Side-chain swaps in a minibinder for a winged helix-turn-helix domain

The starting design is a helical minibinder of 72 residues that lays its second and third helices against a winged helix-turn-helix domain-containing protein from Streptomyces. Every structure and outcome here is a computed prediction, not a laboratory result.

Target sequence: MRLDSPQQQAWAAGVPLPLSRTEFRVLDRLVRRTEAVQHFGTLLEAGWGAASPGARDRVKFTVSRLRGELDATPVGGGAIVSVRGMGYLRP

Starting binder: SPVRRAKRALRRIARRYRREYRRSRDRRAVSRAFFRELSAAIDAFRREYPGHAGDQDEFDLLGGELAALVLD

Predicted starting complex, target first:
């Protein structure tokens, strides 16, 4: 995946991803730190500017959206892996 | 307006799934169905009004807010 932070643009296998700003920030965090689990609190801070208890479902919905966008590309939604109870990982 | 109408549709979905979630013995299945319906509504708006790219942030933020309220 390729990200352009100034333009808030992302591509997967050359296909542009129509992401919201929050979706972009979450994806950017996952892509910059591959092979390391990004915990819910970290993803909440990346996407929304602050972590708060009980807000994990915001992350889950955003990741569900990201996976849907990736499924429309050769990369696929499996590019983001759930780590139950902890967060998400980009291998 | 189409934006206001779309937001009402998202909130209506959330009210229905709040009831389903509270009484369900399979919360993961309810959560997946809820996310599918929210996404379908957002995607339908995007297809019908492709010139409203800026409004996607509002819908995704609302969707996340509704997820937090419905599912805890």
């Amino acid at each position: 995946m390729r990200l352009d932070s100034p333009q808030q643009q992302a591509w997967a296998a050359g296909v542009p991803l129509p992401l919201s700003r929050t979706e972009f920030r979450v994806l950017d965090r996952l892509v910059r730190r591959t092979e390391a689990v990004q915990h819910f609190g970290t993803l909440l801070e990346a996407g929304w500017g602050a972590a708060s208890p009980g807000a994990r479902d915001r992350v889950k919905f955003t990741v569900s959206r990201l996976r849907g966008e990736l499924d429309a590309t050769p990369v696929g939604g499996g590019a983001i892996v759930s780590v139950r109870g902890m967060g998400y990982l980009r291998p | 307006s189409p934006v206001r109408r779309a937001k009402r549709a998202l909130r209506r979905i959330a009210r229905r799934y709040r009831r389903e979630y509270r009484r369900s013995r399979d919360r993961r299945a309810v959560s997946r169905a809820f996310f599918r319906e929210l996404s379908a509504a957002i995607d339908a708006f995007r297809r019908e009004y492709p010139g409203h790219a800026g409004d996607q942030d509002e819908f995704d933020l609302l969707g996340g807010e509704l997820a937090a309220l419905v599912l805890d």

On binder helix 2, F35, L38 and I42 gather around target F61, while D43 and R46 form salt bridges with target R65 and E69, respectively. On helix 3, binder D57 pairs with target R21, binder D60 meets target S20 and R65, and binder A67 and L71 rest on the target's own D57. All swaps are made in the binder, each time on the best design so far, the incumbent.

Due to R28Y/L38R, the predicted interaction is severely undermined. Position 28 leaves the like charge of target R84 for target W11, and position 38 trades target F61 for S20 and a hydrogen bond to the L19 backbone. The binder sits differently, perhaps because arginine cannot fill leucine's nonpolar role.

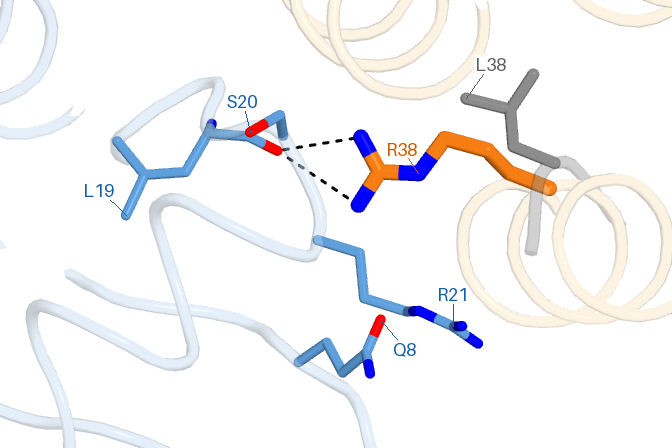
L38R with the old binder laid onto the new pose, showing the old side chain in gray, the new in orange and target Q8, L19, S20 and R21 in blue. These views use one predicted model apiece and draw its polar contacts as dashes; the description keeps to bonds found in a majority of the models.

Consider F35S/S39E/G64F/A67N. Relative to the incumbent, predicted affinity is sharply lowered, and no reliable pose emerges. Binder F35 loses the ring that lay against target K60 and F61, while a bulky ring replaces glycine near target R58. Lost packing and crowding are both plausible causes.

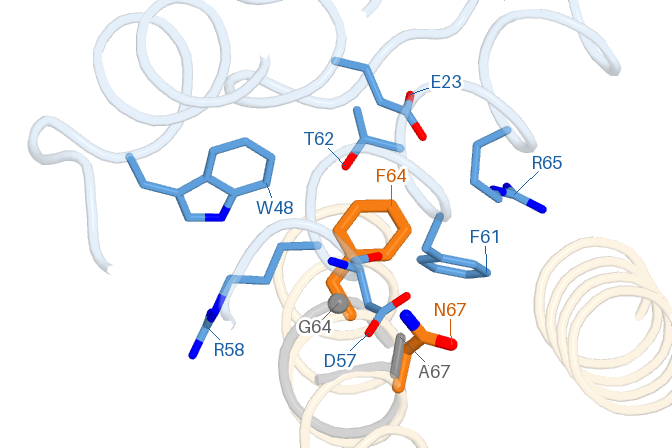
G64F/A67N laid onto the earlier pose, near target W48, D57, R58 and F61.

Variant G64S/A67V has increased predicted affinity and becomes the incumbent. Where glycine only grazed the target, binder S64 hydrogen bonds to target W48 and lies against R58. Binder V67 keeps the contact with target D57 and reaches F61. Elsewhere, binder F35 gains target S64, and binder R46 gains target E23 and the P18 backbone. Modestly larger side chains seem to improve the fit, though neither swap can be credited alone.

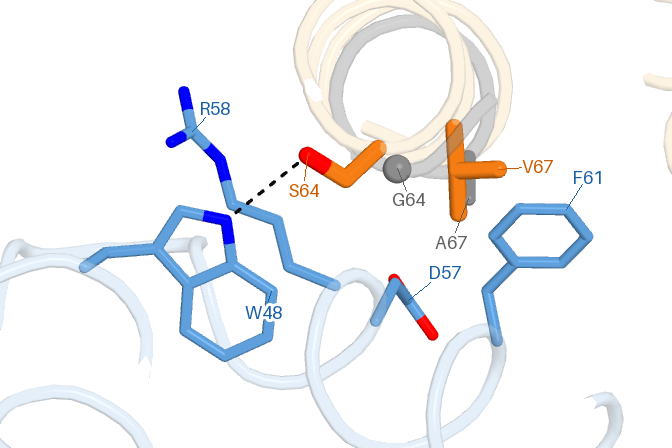
G64S/A67V with target W48, D57, R58 and F61.

If L38W/R46E/S64A/E65R is made, the binder is expected to bind far worse. Its placement is uncertain, so we reason from the old contacts. Glutamate at 46 would face target E23 and E69, the acids that arginine paired with, and alanine at 64 lacks the hydroxyl to bond with target W48.

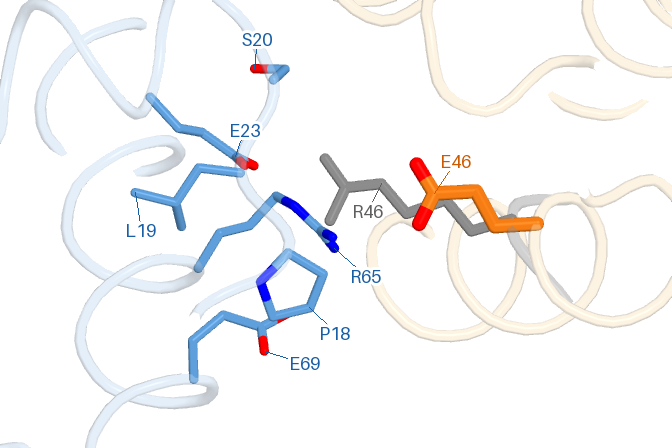
R46E laid onto the earlier pose, near target P18, E23, R65 and E69.

Due to F35D/D60K, the modelled interaction is badly undermined, leaving no trustworthy pose. Aspartate puts a charge where phenylalanine covered target K60, F61 and S64, and burying a charge is costly. Lysine at 60 might suit nearby target E23, but it replaces the aspartate that hydrogen bonds to target S20.

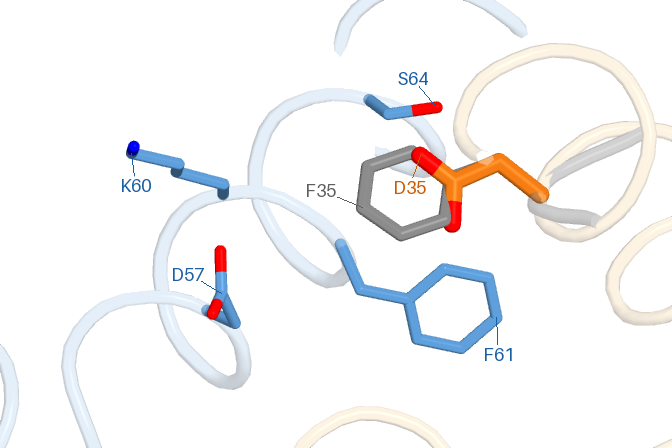
F35D laid onto the earlier pose, near target K60, F61 and S64.

Consider I42K/E65K. Predicted affinity is greatly lowered, and the binder has no clear placement. Binder E65 only brushes target R58, whereas I42 nestles against target F61 and R65. Each new lysine would sit near an arginine, so repulsion may compound the loss of nonpolar packing.

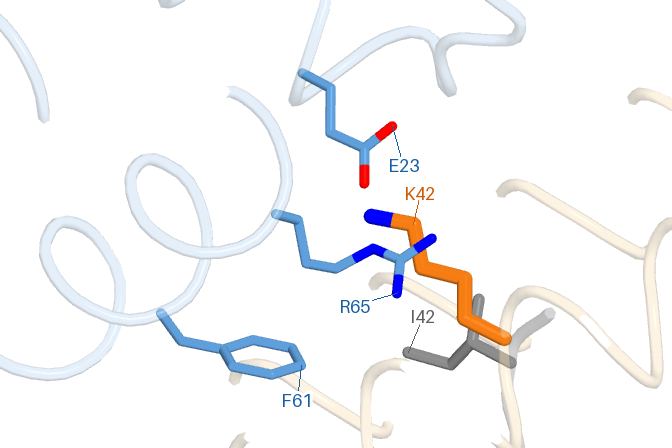
I42K laid onto the earlier pose, near target E23, F61 and R65.

Variant F34L/S39G/G54R/A68V shows increased computed affinity, and all four swaps are carried forward. Binder V68 settles against target R58, which alanine scarcely reached. G39 gives up serine's side-chain hydrogen bond to target R65 but keeps the backbone one. Positions 34 and 54 make no lasting target contact before or after. The added packing is a plausible explanation, but its share is not isolated.

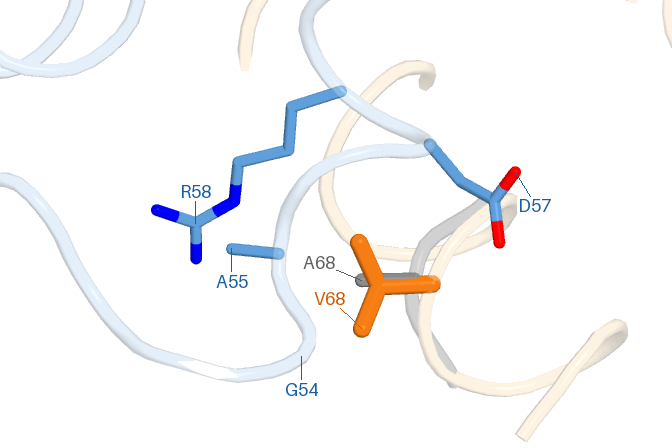
A68V with target G54, A55, D57 and R58.

If R28E/D43E/D57L/E65R is made, the binder is predicted to bind much worse. No dependable pose remains. Leucine cannot keep the salt bridge from binder D57 to target R21, and the longer acid at 43 may sit less well between target R65 and E69. Any attraction between binder E28 and target R84 apparently fails to compensate.

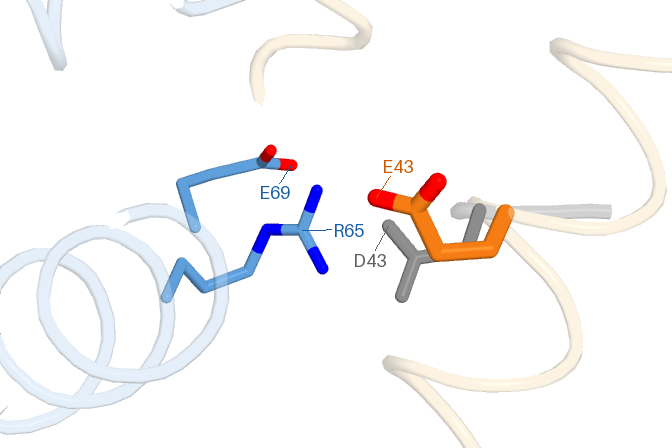
D43E laid onto the earlier pose, near target R65 and E69.

Due to R28W/D43Y/R46I/L71N, the computed interaction is heavily undermined, and its geometry is unresolved. The swaps at 43 and 46 remove the charges that paired with target R65, E23 and E69, which probably matters. Asparagine also replaces the leucine resting on target D57.

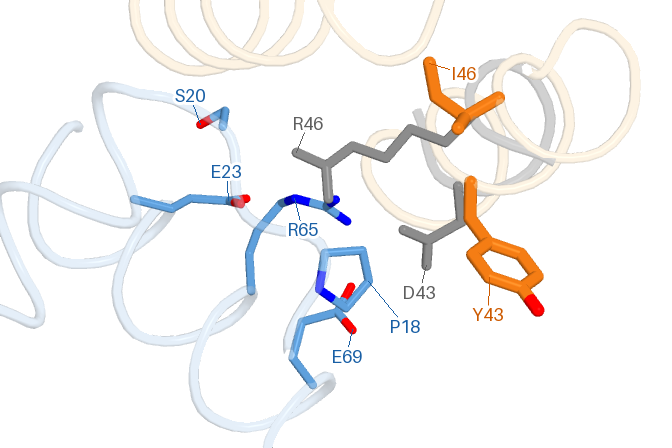
R46I/D43Y laid onto the earlier pose, near target E23, R65 and E69.

Consider I42A/D57P/L61M/G63L. Against the incumbent, expected affinity is steeply lowered. Binder A42 loses target F61 and hardly reaches R65, while P57 gives up the hydrogen bond and salt bridge to target R21. Position 61 loses its faint contact with target T22 and W48. Binder L63 does press against target F61, but that gain seems too small to offset the losses.

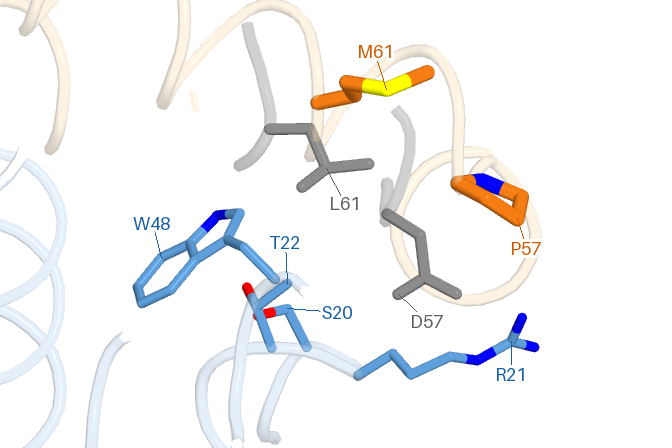
D57P/L61M with target S20, R21, T22 and W48.

Variant R28A/S31E roughly matches the incumbent in predicted affinity and is not kept. Alanine removes a like charge near target R84. Position 31, previously without a regular partner, forms a salt bridge with target K60 but also approaches target D57. Attraction and repulsion may cancel here.

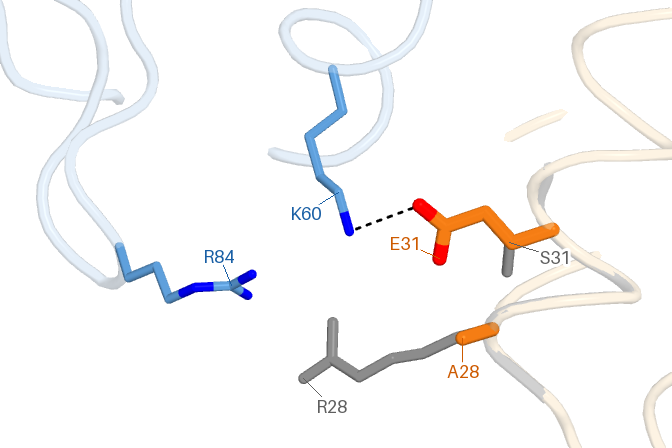
S31E/R28A with target K60 and R84.

If F35W/L38T/I42V/V67D is made, binding is expected to be far worse. The binder finds no convincing position. All four original side chains touch target F61, so that ring's surroundings change in both shape and polarity. Aspartate at 67 would also confront target D57.

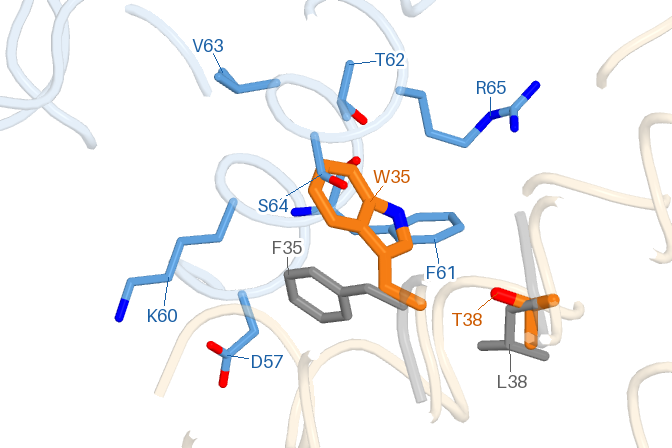
F35W/L38T laid onto the earlier pose, near target K60, F61, S64 and R65.

Due to F35N/D60Y/V67R/L71H, the predicted interaction is deeply undermined, with no settled pose. More polar side chains replace binder F35, V67 and L71, which together cover the target helix from D57 to S64. That probably spoils the packing, while tyrosine at 60 may disrupt the hydrogen bond to target S20.

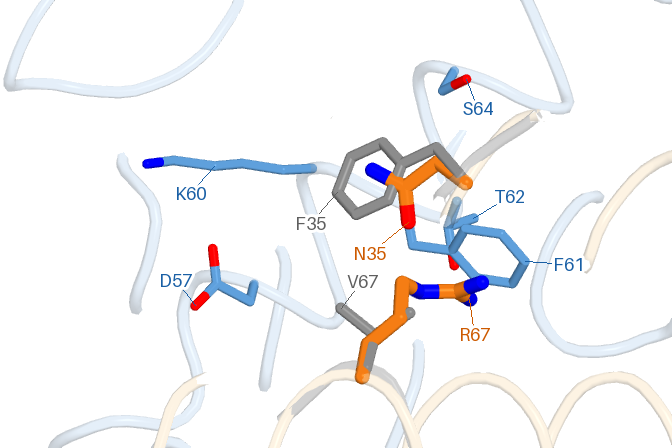
F35N/V67R laid onto the earlier pose, near target D57, K60 and F61.

Consider G63A/E65D. Modelled affinity is neither clearly raised nor lowered, so the incumbent stays. Glancing contacts become closer ones, with binder A63 against target F61 and binder D65 in a salt bridge with target R58. Binder R46, however, loses its bridge to target E23, which may offset these gains.

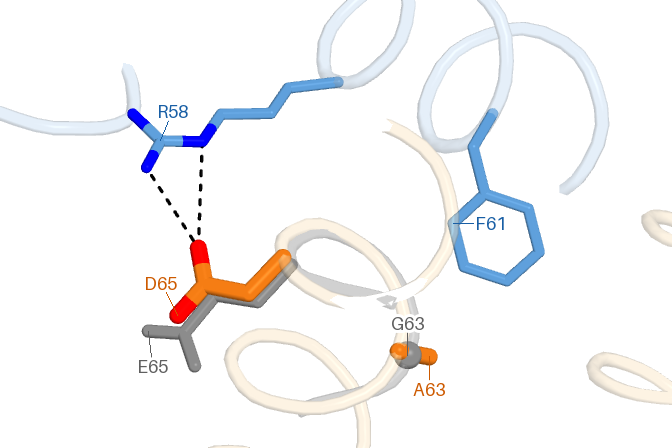
G63A/E65D with target R58 and F61.

Variant A9R/S31E is about level with the incumbent in predicted affinity and is set aside. Position 9, on helix 1, has no persistent target contact either way. Binder E31 again pairs with target K60 close to target D57, and again the new salt bridge brings no evident benefit.

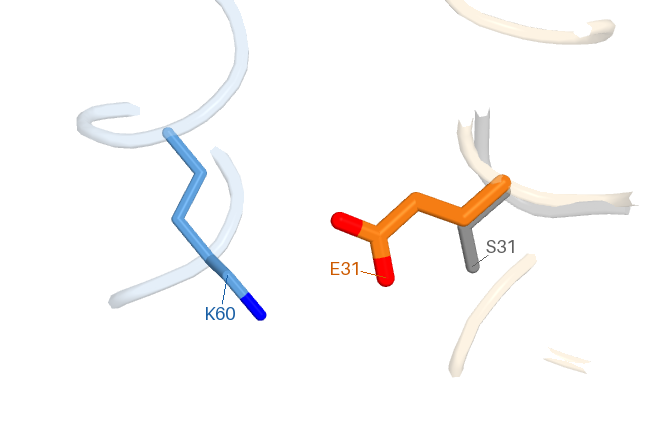
S31E with target K60.

If L38I/G39A/I42W/R46K is made, the binder is predicted to bind much worse, and it cannot be placed reliably. Tryptophan may be too large for isoleucine's place against target F61 and R65. Lysine keeps the charge at 46 but lacks arginine's broad bonding group, so it may not span target P18, E23 and E69.

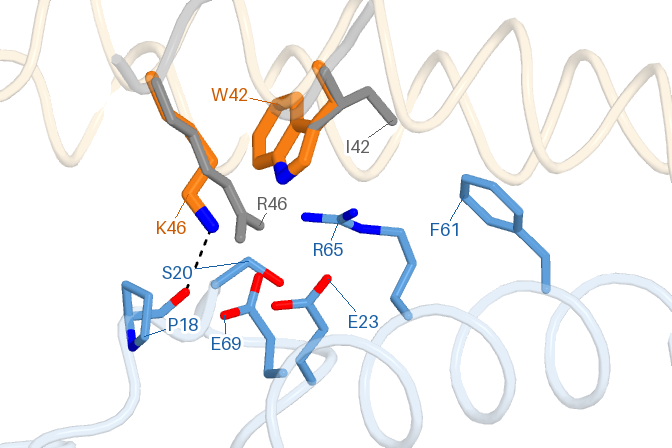
R46K/I42W with target P18, E23, F61, R65 and E69.

Due to I42R/L71D, the modelled interaction is strongly undermined, and no credible pose results. Both swaps turn a nonpolar contact into a likely repulsion, with binder R42 beside target R65 and binder D71 beside target D57.

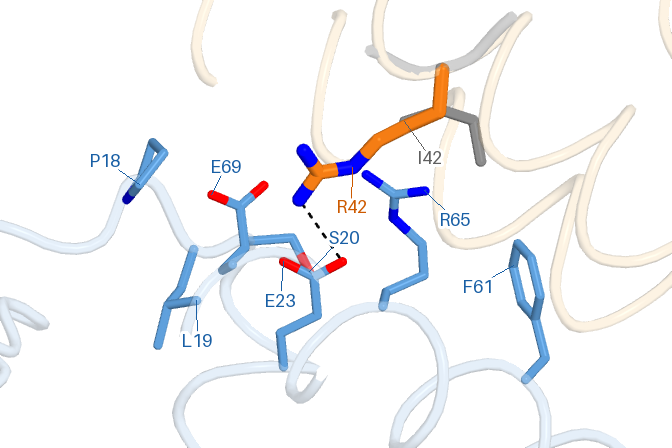
I42R with target E23, F61, R65 and E69.

The best design overall combines G64S/A67V with F34L/S39G/G54R/A68V. It is predicted to bind better than the start, through a confidently modelled interface.

Final binder: SPVRRAKRALRRIARRYRREYRRSRDRRAVSRALFRELGAAIDAFRREYPGHARDQDEFDLLGSELVVLVLD

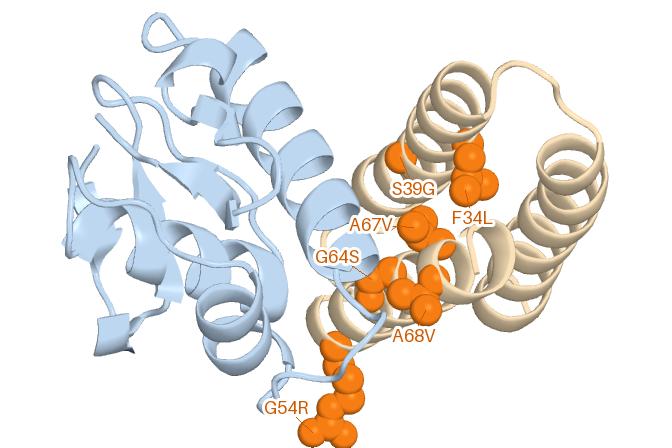
The final complex, with the target pale blue, the binder pale orange and side chains that differ from the start as orange spheres.

The predictions favor a nonpolar cluster around target F61, supplied by binder F35, L38, I42 and V67, with L71 alongside on target D57. Around it they favor matched polar partners: binder D43 for target R65, R46 for target E23 and E69, D57 for target R21, and D60 for target S20. The improved designs add modest bulk on helix 3, with serine at 64 for target W48 and valines at 67 and 68 for target F61 and R58.

The predictions disfavor designs that put charges in the nonpolar cluster, markedly resize its side chains or remove the salt bridges, while extra bridges to target K60 or R58 bring no clear gain. Because every design changes several residues together, these preferences are firmer for each patch than for any single position.